User: The target is an aminopeptidase: MRKDKKQVIGDEIGDAQIKLFLDFEPVDATSPSLHKLIKAYRGLRIDDFERFLTFFVEAGLDLDGKDEHGNDFVALIKDQRNAADYIELIEKARG
The starting nanobody is: EVQLVESGGGLVQPGGSLTLSCAASGFTFIDFVMAWYRQAPGKKRELVAGVMGDGDTKYMDSVKGRFTISRDNAKNSVYLQMNSLRAEDTAVYYCAAIDFLYSRRIYWGQGTLVTVSS

Folding the sequences together gives this model.
Amino acid sequence: MRKDKKQVIGDEIGDAQIKLFLDFEPVDATSPSLHKLIKAYRGLRIDDFERFLTFFVEAGLDLDGKDEHGNDFVALIKDQRNAADYIELIEKARG
Amino acid sequence: EVQLVESGGGLVQPGGSLTLSCAASGFTFIDFVMAWYRQAPGKKRELVAGVMGDGDTKYMDSVKGRFTISRDNAKNSVYLQMNSLRAEDTAVYYCAAIDFLYSRRIYWGQGTLVTVSS
């Protein structure tokens, strides 16, 4: 049956799509929680990143993960142009 | 205009293999998360596998070890290699392109039917 096929053209992303960033796995070994934070930072707009952090915390993932050099999420992004709002969000989530 | 054209579906016996392909156009391919979804009759459409522009992947549990998603960013194409097929894998498979950065839309192909039957 032919009907309105608006969904074929494009649908707004929802929580199911945002949650994919919890589950993507790196090709090589790294700190899993920090990896997920960096990928979400690079891949999500600020409002979606805020929703992602809600799911991240609910999943019990580590907001304070560090790389092999002792750098956490904030240390890795602090010098980037648009990082300030993302840093504010993660610091709020940390408590 | 986002376009996704799937191919490679067909009839296959249990234990067999198929490769699905999806040719994409109308967008900056590397910026999109690409995925395969499937929908069996009377069931909800479900994620099968996804791949980020840099190669990170996700699989649903029931297909891990049997299915492999890959993308060729030079050819704007995404693939699903399906091995050890089972009757429960019978479904229409949809290529999806997910734009998290600009439009915040998920775009669907028209689907390709995979039937696993003895």
Where do they meet?

Model: The binder's CDR2 lies against target F21, F24 and K39. Its CDR3 covers a hydrophobic patch around target I13, F21 and L44 and follows the target's I9 to I13 loop. Numbering is sequential along each chain, without an antibody scheme. All structures and binding outcomes here are computed, not measured.

User: What does R105M in CDR3 do?

Model: Predicted binding is about the same, so the starting design remains the incumbent. Methionine loses arginine's hydrogen bond to the target G10 backbone but still rests against G10 and D11. A new backbone bond from binder W108 to target I9 may compensate.

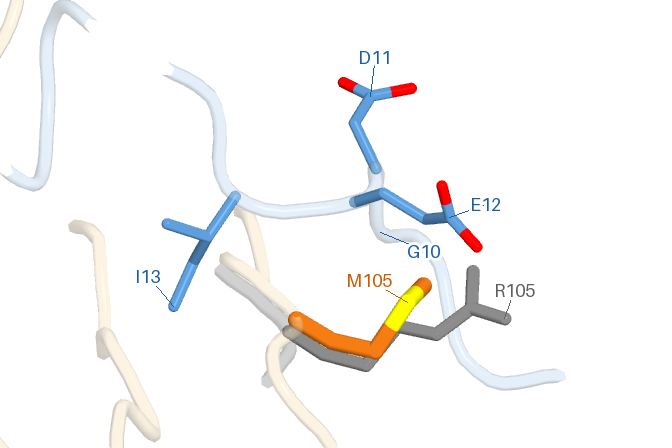
R105M near target G10 and D11, with the old side chain gray, the new one orange and target residues blue. In every panel, a dashed line is a polar contact in that particular model; some don't hold up in repeat predictions, and the text doesn't count them.

User: And G50Y/F100I?

Model: This variant is a poorer predicted binder. G50 only grazes target F24, whereas F100 nestles among target I13, Q17, F21 and L44. The variant cannot be placed reliably, so either crowding by tyrosine or loss of the phenyl ring could be responsible.

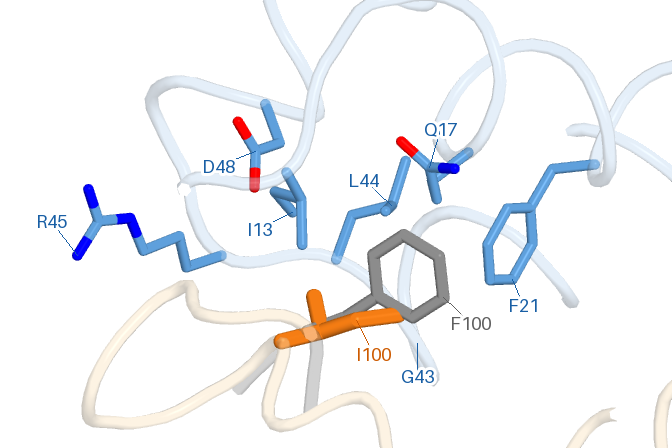
F100I among target I13, Q17, F21 and L44.

User: What about R104V/Y107R?

Model: It comes out behind in the prediction, with an uncertain pose. Valine cannot make R104's salt bridges to target E12 and D48, but Y107, which touches target I9 and G10, changes too, so the cause is unresolved.

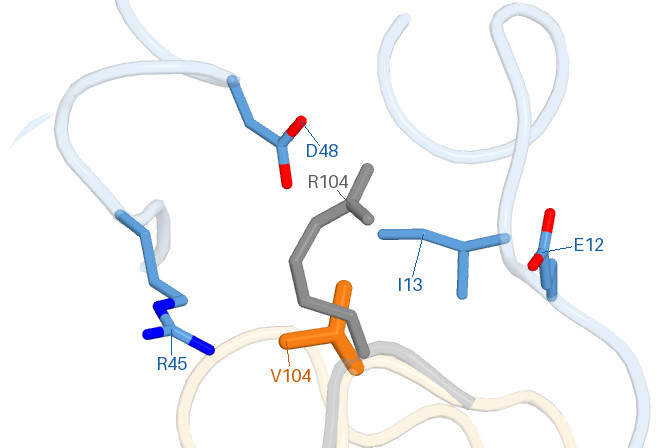
R104V near target E12, I13, R45 and D48.

User: How does I106E fare?

Model: It is expected to enhance affinity and becomes the incumbent. Glutamate keeps the backbone bond to target D11 and trades isoleucine's packing there for a hydrogen bond to target Q17. That polar amide plausibly suits a carboxylate neighbor.

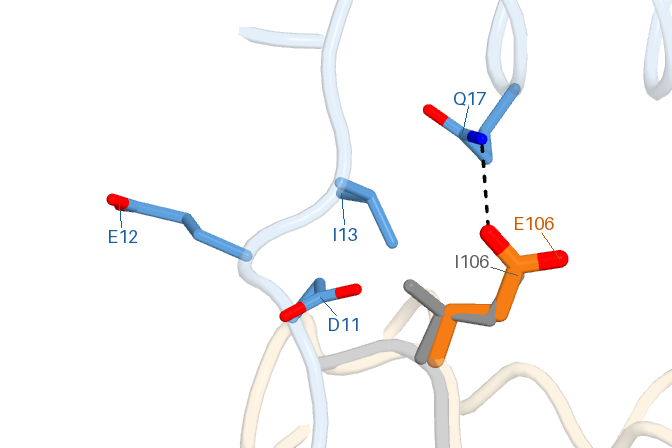
I106E beside target D11 and Q17.

User: And R105Q?

Model: The modelled interaction gets much weaker. Arginine lies along target G10 and D11, while the glutamine variant has no dependable placement. Lost charge alone is an unlikely explanation, since methionine is tolerated in the starting design.

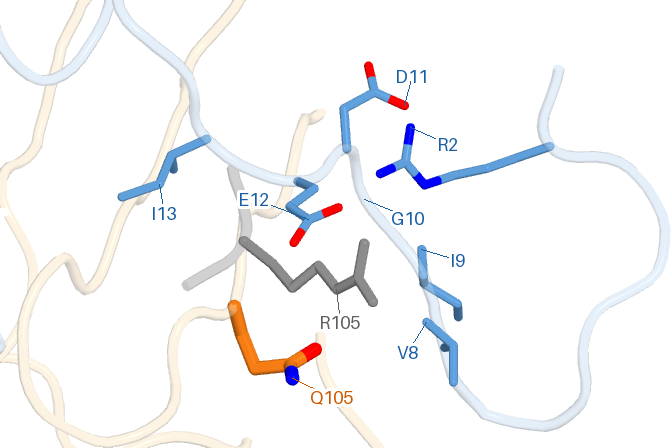
R105Q laid onto the earlier design's pose, near target G10 and D11.

User: What does K58A do in CDR2?

Model: It comes out ahead in the prediction and is kept. Alanine gives up the salt bridge to target D23 but still touches D23 and F24. The pose shifts, and binder K64 pairs with target E25 as binder T57 loses its backbone bond there. A smaller side chain may let the binder settle differently.

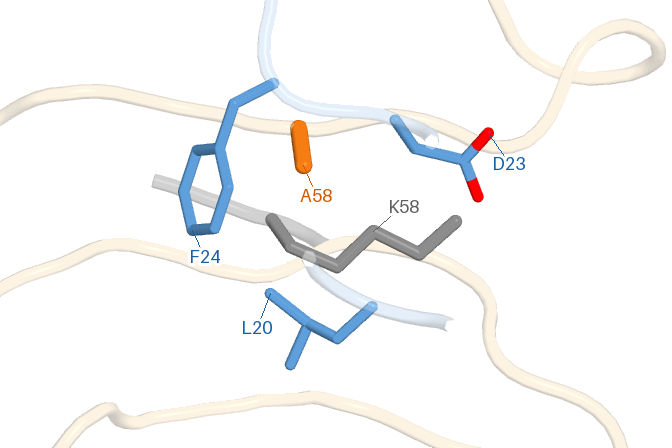
K58A beside target L20, D23 and F24.

User: And nearby D56I?

Model: That is expected to reduce affinity. Isoleucine still contacts target F24 and K39, but the salt bridge to K39 goes, as does binder M52's contact with that lysine. The branched side chain may disturb local packing.

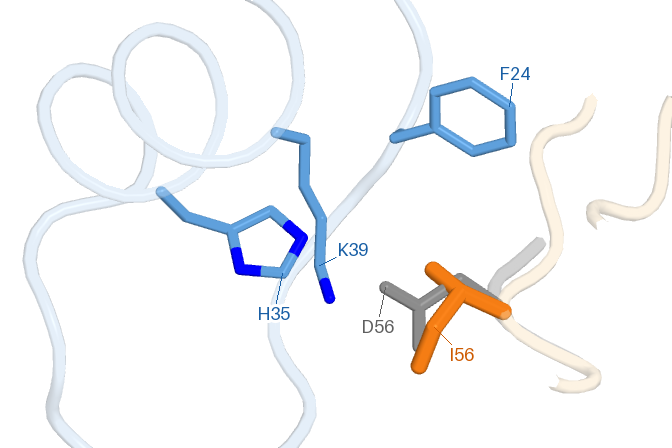
D56I near target F24, H35 and K39.

User: What happens with R104S?

Model: By the model, it is less likely to bind. Serine hydrogen-bonds to target R45 and, through its backbone, to I13 in a shifted pose. That apparently fails to replace arginine's packing and its salt bridge to target D48.

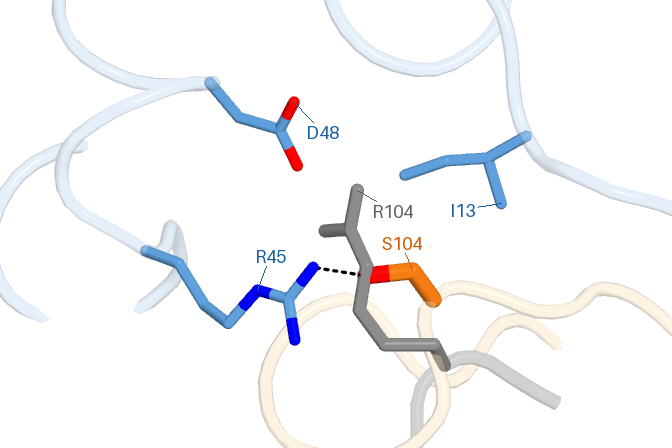
R104S near target I13, R45 and D48, with the old binder laid onto the new pose.

User: How about D56A/R105K?

Model: This is a better predicted binder and the new incumbent. Alanine stays against target F24 and K39 without the salt bridge, and binder T57 regains its backbone bond to target E25. Neither residue at 105 has a consistent target contact here. The credit cannot be divided, but the bridge looks dispensable, suggesting that isoleucine's problem at 56 is shape.

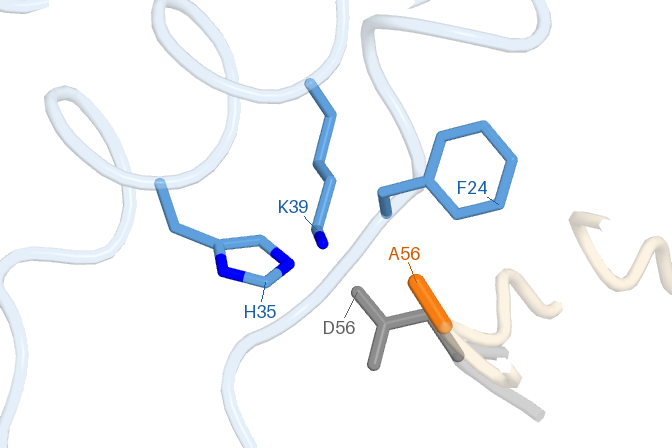
D56A near target F24, H35 and K39.

User: And A58K/S103G?

Model: It falls far behind in the prediction, with no trustworthy pose. Lysine reverses the favorable trimming beside target D23 and F24. S103 has no regular target partner, though glycine could loosen CDR3. Either might contribute.

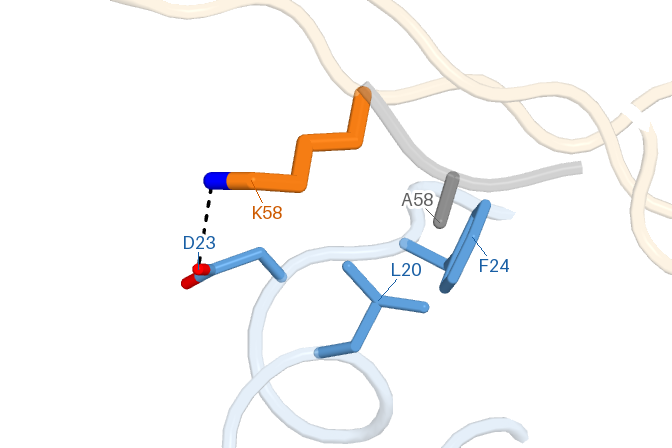
A58K beside target L20, D23 and F24.

User: What does V33I do in CDR1?

Model: The modelled interaction weakens. Valine touches target L20, whereas the larger isoleucine touches target F21. Both contacts are hydrophobic, so they do not explain the decline.

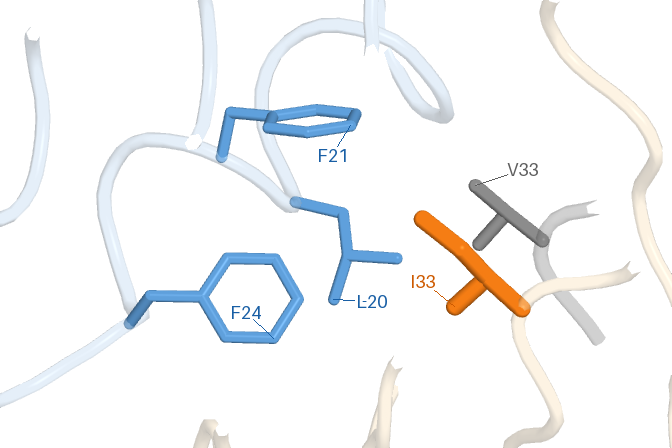
V33I near target L20, F21 and F24.

User: And A58L/R104S?

Model: This variant is a much poorer predicted binder, and its position is unresolved. Leucine adds bulk by target D23 and F24, while serine removes the bridge to target D48. R104S is unfavorable alone, but leucine's share is unknown.

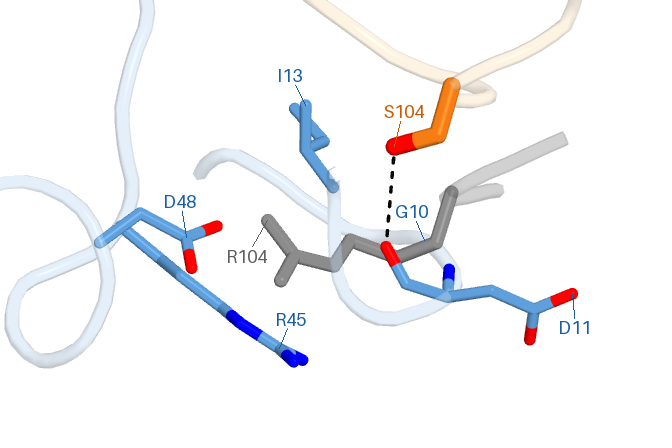
R104S beside target I13, R45 and D48.

User: What about L101E?

Model: It is expected to reduce affinity sharply. Leucine lies across target G43, L44 and R45. Glutamate keeps the backbone hydrogen bond to R45 but otherwise touches only G43, suggesting that this surface needs nonpolar cover.

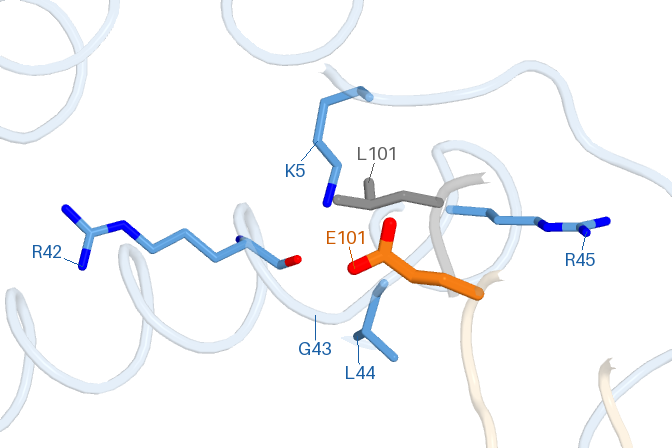
L101E near target G43, L44 and R45.

User: How does A58L/E106I compare?

Model: It comes out roughly level in the prediction, so the incumbent stays. Leucine adds contact with target L20. Isoleucine exchanges the hydrogen bond to target Q17 for a backbone bond to D11 and packing against D11 and I13, while binder K64 loses target E25. Gains and losses may cancel.

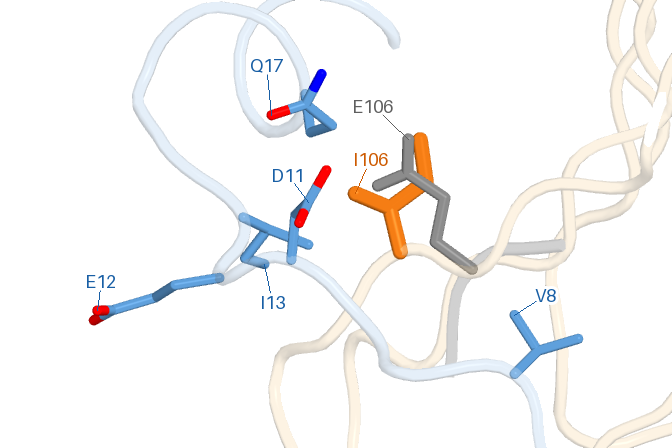
E106I beside target D11, I13 and Q17.

User: And A56E/F100T?

Model: The model makes binding far less likely. In a shifted pose, glutamate bonds to target H35 and K39, but binder T57 and K64 both release target E25. Threonine retains target I13, F21 and L44 and bonds to the G43 backbone, yet loses Q17. It may fill the patch less well than phenylalanine, though neither substitution is isolated.

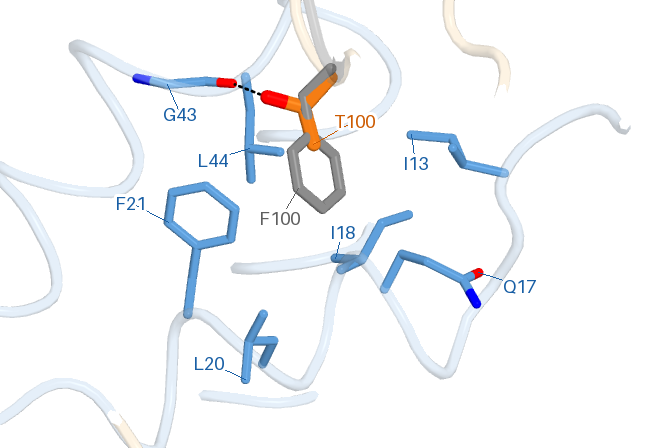
F100T among target I13, Q17, F21, G43 and L44.

User: What does L101S do?

Model: The modelled interaction becomes far weaker, leaving no reliable pose. Serine is small and polar, so, as with glutamate, losing leucine's hydrophobic cover over target G43 and L44 is the likely cause.

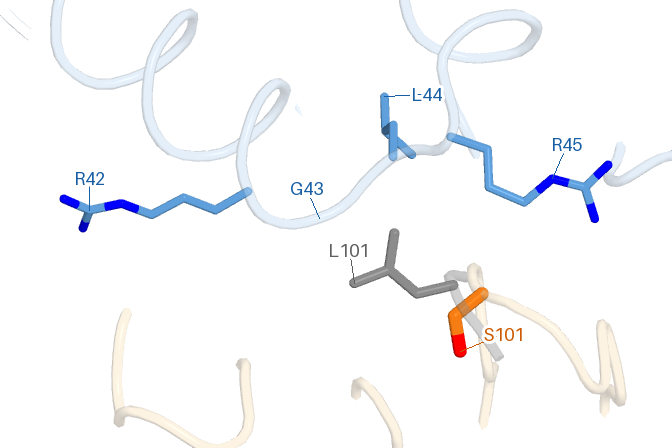
L101S near target G43, L44 and R45.

User: And Y102G?

Model: It is a better predicted binder and is carried forward. Tyrosine holds target R45 through its backbone, a bond glycine preserves. Binder Y37 gains a hydrogen bond to target Q17 as binder I98 leaves it, and binder R104 gains a backbone bond to target I13. Glycine may free the loop to fit more closely.

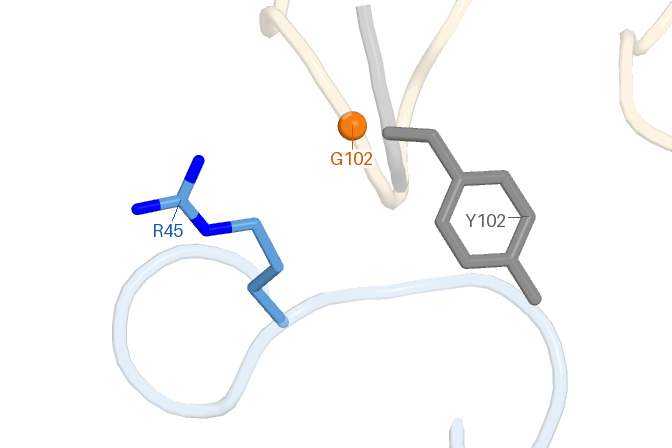
Y102G beside target R45.

User: Which design is best overall?

Model: The one carrying D56A/K58A/Y102G/R105K/I106E, a far better predicted binder than the start, with a confidently modelled interface: EVQLVESGGGLVQPGGSLTLSCAASGFTFIDFVMAWYRQAPGKKRELVAGVMGDGATAYMDSVKGRFTISRDNAKNSVYLQMNSLRAEDTAVYYCAAIDFLGSRKEYWGQGTLVTVSS

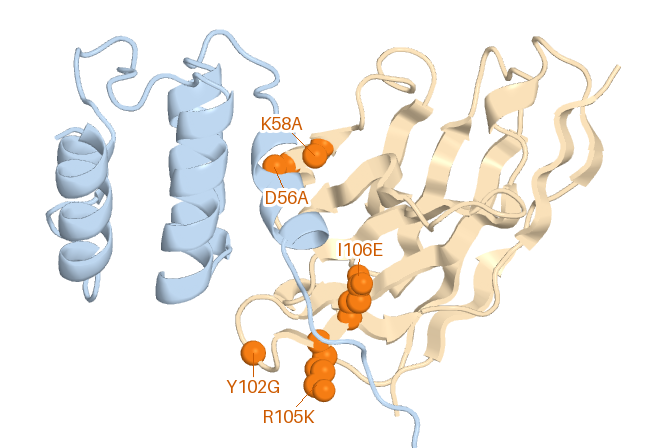
The final complex, with the target pale blue, the binder pale orange and side chains that differ from the start as orange spheres.

User: What does this target want from a binder?

Model: The predictions favor a hydrophobic center, with binder F100 against target I13, F21 and L44, and binder L101 over target G43 and L44. The evidence is firmer for leucine, since F100 never changes alone. Around them, they favor arginine at 104 reaching target E12 and D48, glutamate at 106 bonding to target Q17, and glycine at 102, where the backbone makes the contact. Lysine at 105 ends up paired with target E12, though its own contribution is untested.

In CDR2, they favor small side chains at 56 and 58 against target F24, while binder M52 and D54 engage target K39. They argue against polar replacements for L101, shortening R104, glutamine at 105, and isoleucine at 33 or 56. Near target F24, fit appears to matter more than extra salt bridges.